Target, peptidase M52 from Actinomycetes (possibly a single domain of it): MTAAGPAAGSGGCRIVVIGVGNQFRRDDGAGPEVVARLSGRLPPGVGLLVSDGEPAALIEAWTGADVAMVVDIMLGDGSGAGRLHRIVPGQSGWPQERPVSSHGLGLAQAIGLATALGRMPGRLIVHAVEAADVGHGHQLTPVVAAAIGALAAAVERDVAAALAAGGPIR

Starting binder, a nanobody (VHH): QVQLVQSGGGLVQAGGSLRLSCAASVRLSSIYLIGWYRQAPGKQRELVADISSIGRTNYADSGKGRFTISRDNAKNTVYLQMNRLKPEDTAVYYCHAFTNSQRGTQAWGQGTQVTVSS

Backbone model:
Amino acid sequence: MTAAGPAAGSGGCRIVVIGVGNQFRRDDGAGPEVVARLSGRLPPGVGLLVSDGEPAALIEAWTGADVAMVVDIMLGDGSGAGRLHRIVPGQSGWPQERPVSSHGLGLAQAIGLATALGRMPGRLIVHAVEAADVGHGHQLTPVVAAAIGALAAAVERDVAAALAAGGPIR
Amino acid sequence: QVQLVQSGGGLVQAGGSLRLSCAASVRLSSIYLIGWYRQAPGKQRELVADISSIGRTNYADSGKGRFTISRDNAKNTVYLQMNRLKPEDTAVYYCHAFTNSQRGTQAWGQGTQVTVSS
Repeated sequence: MTAAGPAAGSGGCRIVVIGVGNQFRRDDGAGPEVVARLSGRLPPGVGLLVSDGEPAALIEAWTGADVAMVVDIMLGDGSGAGRLHRIVPGQSGWPQERPVSSHGLGLAQAIGLATALGRMPGRLIVHAVEAADVGHGHQLTPVVAAAIGALAAAVERDVAAALAAGGPIR
Repeated sequence: QVQLVQSGGGLVQAGGSLRLSCAASVRLSSIYLIGWYRQAPGKQRELVADISSIGRTNYADSGKGRFTISRDNAKNTVYLQMNRLKPEDTAVYYCHAFTNSQRGTQAWGQGTQVTVSS
């Protein structure tokens, strides 16, 4: 386990993007699919990986990051599959949002555990898409598939913003 | 460490076809995502097409309907069939693999020039 944390007051910005999900469970493949879309497109040095959402693995992945971005699904409140959400834990509204829950309850557990251990990244941003179907299968539903481009773009915008705020962009 | 060896490419007249190949040093089923990016002079590298370990394909709009990505698992090789080529398809084409998604490991091929003359 790496013990390195973000350097206080540094001009550098360590960014990691973590797609959470299971590609064999229909829309639960959305996070992994966004990571696939971003592979080869993100600036050098930005971490990019896929996780099944196990809390210890998530904490390991984001420890030491100045900014960590988790891409995941959530179950909707009945308002519509394919809707995108951007959530910053610790701001007003988290976890106050009713009952849209991440499919991976491990994310909520990881946040709670990392907070208790002092292992949170400098900032955690959750980019989520409401799922339509998480049954067996490897294909996204049409509505979630149609949302992947916009979800990936939202992640890219946050990566660019974090790099701009943390140091020079080439 | 995964190595990607590209072949194919070259000079072709507008309206023509080319097939690019990318051979991987490991079985394709163990590679999370493999595909093609391209970079034209003065432009940023952009996705062309990719294919996942389970066979899901994705195409950029610029080549949709003209380009087809496929794989031959027995040869550990991915192909990009490019039809009805246009001068704006001129670029260096790079094979790219996201090989170990839990560790974030990626690999790039050496690049192949494709030039489409009018």

The site centers on a target helix carrying Glu33, Val35, Ala36, Arg37 and Ser39, followed by a loop with Gly40 and Arg41. Around it lie a strand running from Leu48 to Val50, the loop residues Gln23, His138 and Leu140, and the helical Ala145. Numbering is sequential along each chain, with no antibody scheme. All structures and changes in binding here are computed, not measured.

The first mutant combines S53H in CDR2 with F98I and G104I in CDR3. Phe98 rests against the target's Val35, Ser39 and Leu48, while Ser53 grazes its Gln23 and Gly104 its Leu48 and Leu49. With these substitutions, predicted affinity falls steeply, and the starting sequence remains the working design. No reliable pose emerges. Losing the aromatic ring may uncover a hydrophobic patch, but the three effects cannot be separated.

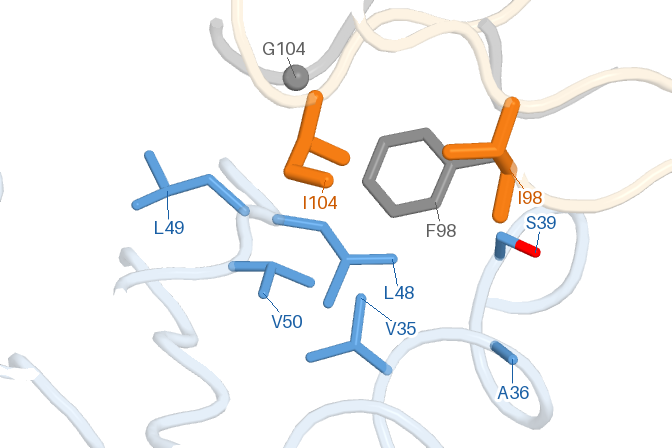
F98I and G104I laid onto the earlier pose (old side chains gray, new orange), with target Val35, Ala36, Ser39 and Leu48 to Val50 in blue. Throughout, dashed lines are the polar contacts of just the one model drawn; some don't hold up in repeat predictions, and the text doesn't count them.

Y32L in CDR1 is paired with R56L in CDR2. Tyr32 lies against target Val50, and Arg56 forms a salt bridge with target Glu33 and a hydrogen bond to the backbone of target His138. The pair appears to have little effect on predicted binding and is not kept. Both leucines make only glancing contact. New contacts may compensate: Leu33 reaches target Arg37, and Ser53 hydrogen-bonds to target Gln23.

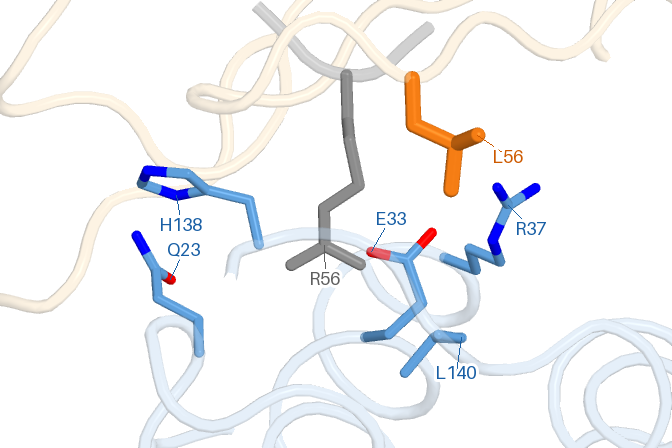
R56L with target Gln23, Glu33, Arg37, His138 and Leu140.

R56H alone replaces the same arginine, the partner of target Glu33 and His138. Placed in the working design, it leaves computed binding about where it was, so Arg56 stays. The histidine leans on target His138 and makes no salt bridge, suggesting that this charge pair is replaceable.

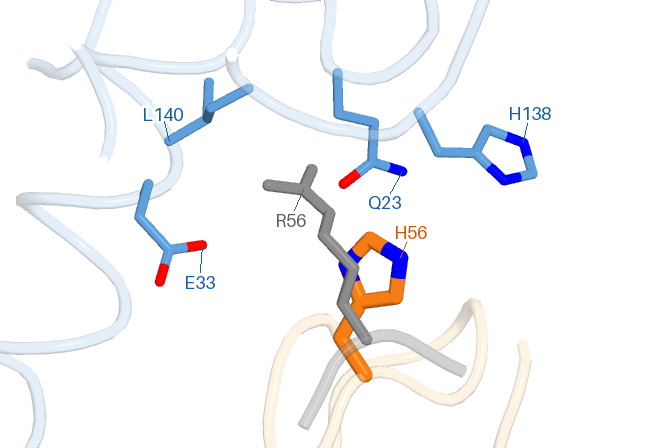
R56H with target Gln23, Glu33, His138 and Leu140.

Y32L on its own removes the ring that covers target Val50. With it, predicted affinity falls. The mutant has no dependable pose; leucine probably cannot match the reach and flat face of tyrosine. The contacts do not settle why it is tolerated alongside R56L.

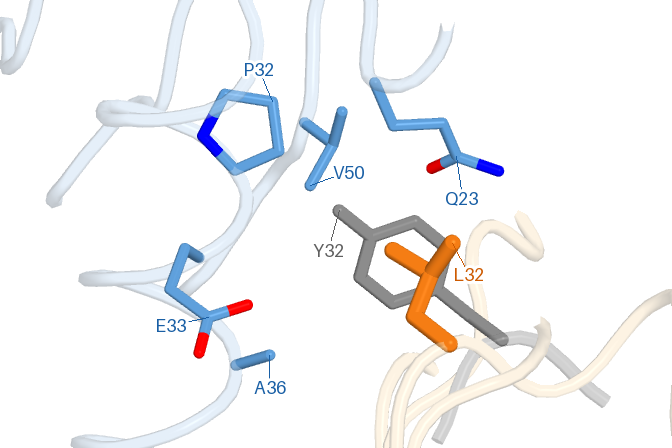
Y32L with target Gln23, Pro32, Glu33, Ala36 and Val50.

The next mutant carries Y32Q, L33V and N58E. Tyr32 and Leu33 sit on target Val50 and Ala36 respectively, and Asn58 brushes target Arg37. The set appears to impair modelled binding severely and is dropped. The binder cannot be placed with confidence, perhaps because a polar glutamine and a shorter valine thin out the hydrophobic face of CDR1.

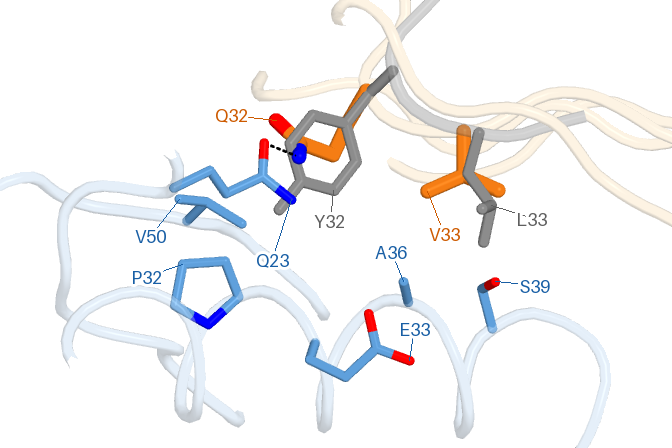
Y32Q and L33V with target Gln23, Pro32, Glu33, Ala36, Ser39 and Val50.

Another mutant carries L33I, N58E and R103G. Leu33 sits on target Ala36, Asn58 brushes target Arg37, and Arg103 in CDR3 has no lasting partner. In the working design, the three shift predicted binding favorably, and all are carried forward. Ile33 keeps the Ala36 contact, Glu58 forms a salt bridge with target Arg41, and Gly103 skims target Leu49. Ser53 gains a hydrogen bond to target Gln23, while Arg56 loses its bond to target His138. An acid near two target arginines is a plausible source of the gain, though no substitution is isolated.

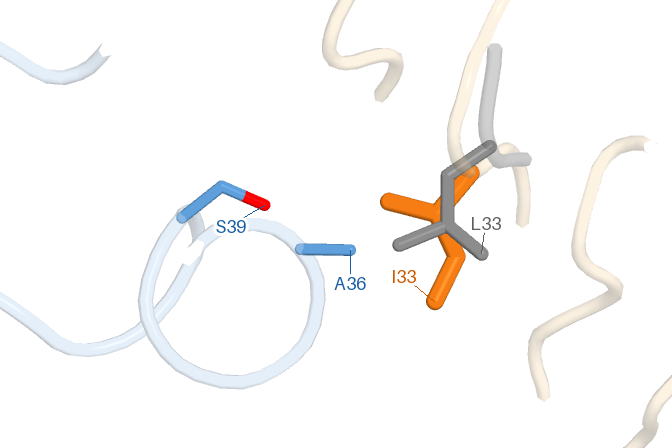
L33I with target Ala36 and Ser39.

Y32L is now combined with G103W. In the working design, Tyr32 contacts target Gln23 and Val50, and Gly103 skims target Leu49. With the pair, expected affinity falls sharply. Trp103 spreads over the target's Ala4, Gly5, Leu49 and Ala61, but Leu32 makes only light contact and Phe98 loses its packing against target Leu49 and Val50. Extra contact at the rim seems a poor trade for a looser hold on the strand.

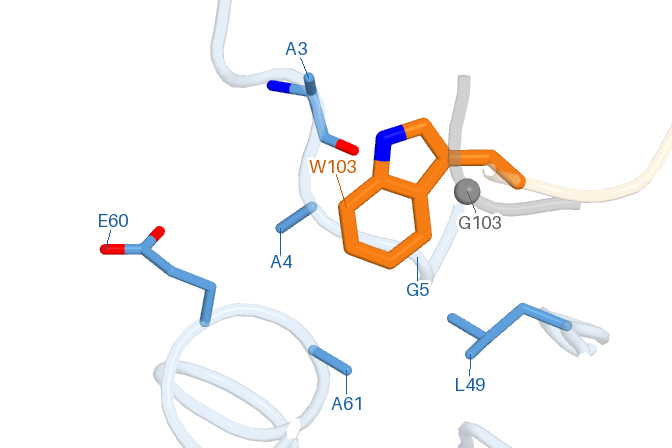
G103W with target Ala3, Ala4, Gly5, Leu49, Glu60 and Ala61.

Y32L with G103A replaces the same tyrosine, on target Gln23 and Val50, and adds just a methyl to the glycine beside target Leu49. This appears to impair predicted binding, so the working design keeps Tyr32 and Gly103. Leu32 settles on target Ala36, and Ala103 only just reaches the strand. Phe98 loses the same strand contacts again, and Ser53 loses its hydrogen bond. The milder penalty suggests that alanine is easier to fit at 103 than tryptophan.

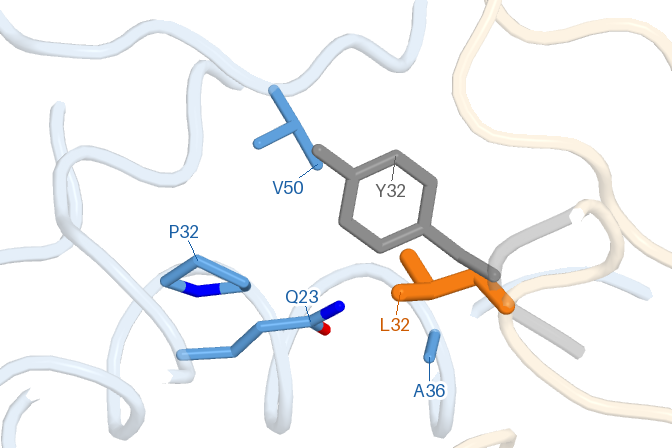
Y32L with target Gln23, Pro32, Ala36 and Val50.

I33G and S53D alter the isoleucine resting on target Ala36 and the serine bonded to target Gln23. Placed in the working design, they shift computed binding very unfavorably, and no trustworthy pose is found. Glycine would leave Ala36 uncovered, and aspartate adds negative charge to a loop near target Glu33; either could contribute.

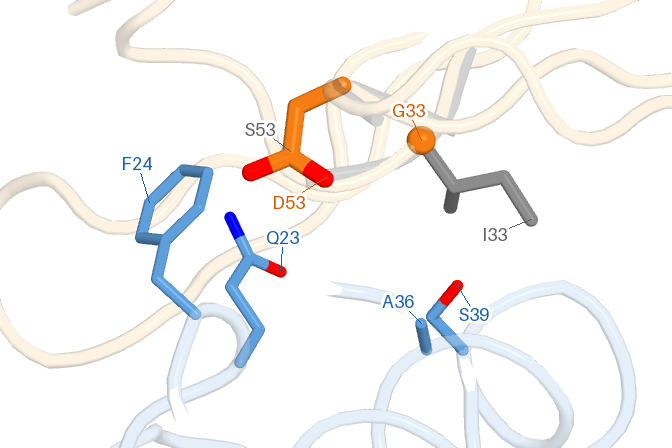
I33G and S53D laid onto the earlier pose, with target Gln23, Phe24, Ala36 and Ser39.

G104L adds a side chain to the glycine that grazes target Leu48 and Leu49. With this one substitution, predicted affinity drops a long way, and no convincing complex results. Although the neighbors are hydrophobic, there may be no room here, or CDR3 may need the backbone freedom of glycine. Both readings also fit the earlier mutant containing G104I.

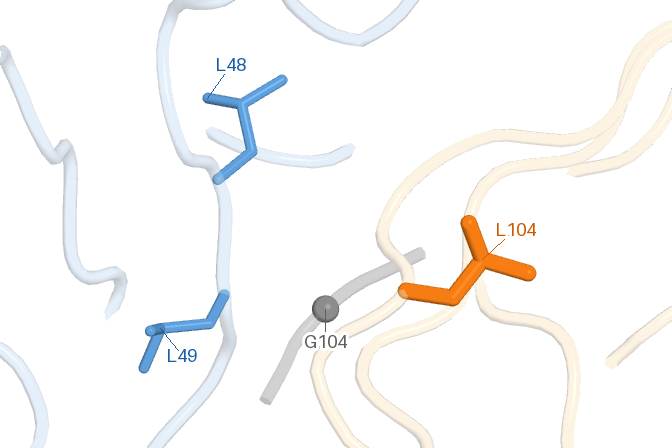
G104L laid onto the earlier pose, with target Leu48 and Leu49.

Q106N shortens a CDR3 amide by one methylene. In the working design, Gln106 lies against target Ser39 and hydrogen-bonds to its backbone. The substitution appears to improve predicted binding greatly and is kept. Asn106 makes the same contacts, while framework Tyr37 regains a contact with target Arg41 and Phe98 gives up target Leu49 and Val50. A shorter side chain may cost less to hold still, but the contacts do not explain so large a gain.

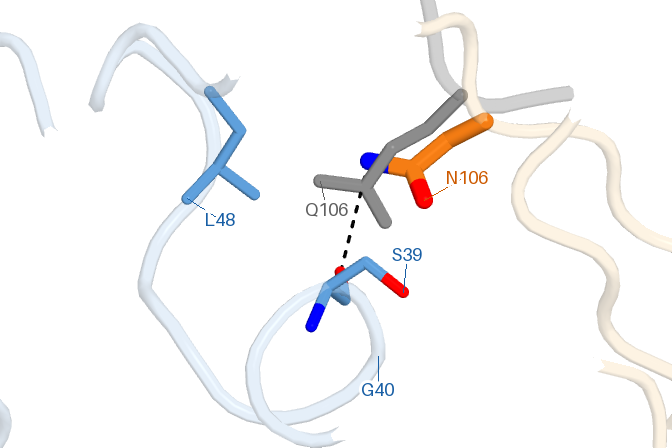
Q106N with target Ser39, Gly40 and Leu48.

D50N, S53T and T57S all lie in CDR2. Asp50 forms a salt bridge with target Arg37, which Thr57 also brushes, and Ser53 bonds to target Gln23. Introduced into the working design, they shift modelled binding strongly for the worse. None of the new residues holds a steady contact, and Ser52 and Ile54 both lose target Glu33, although Asn100 picks up target Val50. Neutralizing Asp50 may loosen the whole loop, but its share is uncertain.

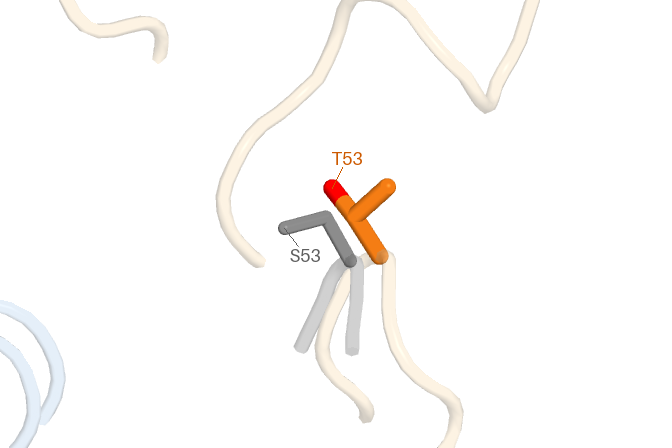
S53T, with the old binder laid onto the new pose and no target residue near enough to draw.

S53I and T57I replace the serine bonded to target Gln23 and the threonine at the edge of target Arg37. With both, predicted affinity rises, and they join the working design. Each isoleucine touches the same partner only lightly, and the hydrogen bond is gone, so it seems dispensable. The contacts do not account for the gain; the isoleucines might steady the shape of CDR2.

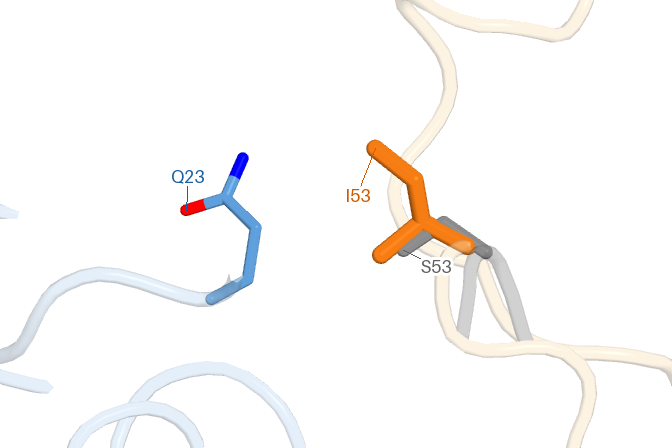
S53I with target Gln23.

S52A removes the CDR2 hydroxyl that hydrogen-bonds to target Glu33. It appears to impair computed binding heavily and is not kept. Ala52 scarcely reaches Glu33, and the salt bridge from Asp50 to target Arg37 also disappears, while Arg56 comes to lie against that arginine. The hydroxyl probably keeps a wider polar network aligned.

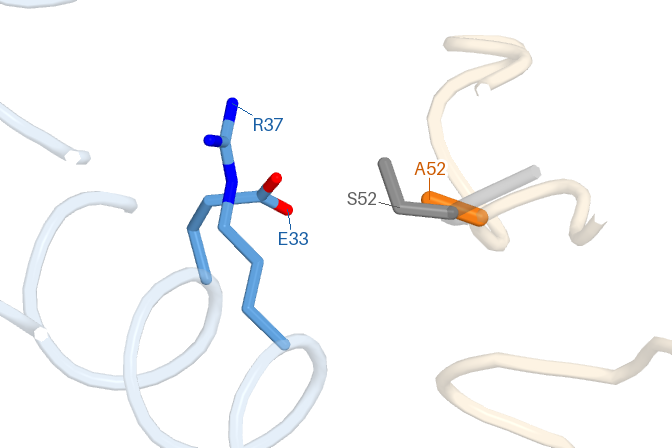
S52A with target Glu33 and Arg37.

D50G deletes the side chain that pairs with target Arg37. Placed in the working design, it shifts predicted binding far in the unfavorable direction, leaving no reliable pose. Taken with the mutant containing D50N, this suggests that the negative charge matters, though glycine could also destabilize the binder locally.

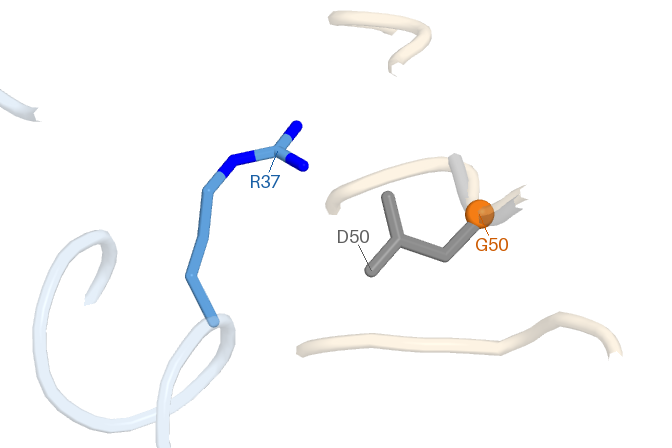
D50G laid onto the earlier pose, with target Arg37.

The best design overall carries L33I, S53I, T57I, N58E, R103G and Q106N. It is predicted to bind far better than the starting nanobody, and its interface is modelled with confidence.

Final sequence: QVQLVQSGGGLVQAGGSLRLSCAASVRLSSIYIIGWYRQAPGKQRELVADISIIGRIEYADSGKGRFTISRDNAKNTVYLQMNRLKPEDTAVYYCHAFTNSQGGTNAWGQGTQVTVSS

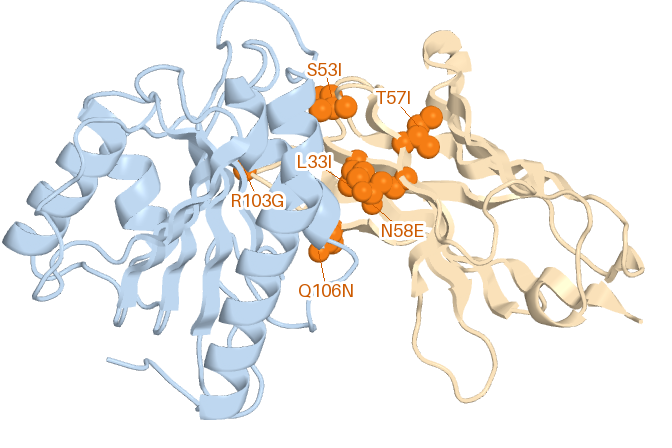
The final complex, with the target pale blue, the binder pale orange and side chains that differ from the start as orange spheres.

Against this target, the predictions favor a polar CDR2 face matched to the charges on the helix: an acid at binder position 50 for Arg37 and a serine hydroxyl at 52 for Glu33. The binder's Glu58 also pairs with target Arg37 in the final model. Position 56 is more tolerant, and isoleucines at 53 and 57 are favored as a pair.

Beside this network, they favor hydrophobic cover, with the binder's Tyr32 on target Val50, Ile33 on target Ala36 and Arg37, and Phe98 between the target's helix and strand. A short amide at 106 suits the backbone of target Ser39, and framework Tyr37 and Trp108 cover target Gly40. Glycine is favored at 103 and 104, next to the strand, where Gly103 ends up bonding backbone to backbone with target Val50. The predictions argue against adding bulk at those glycines, trading the ring at 32 for a smaller side chain, or removing the charge at 50 or the hydroxyl at 52.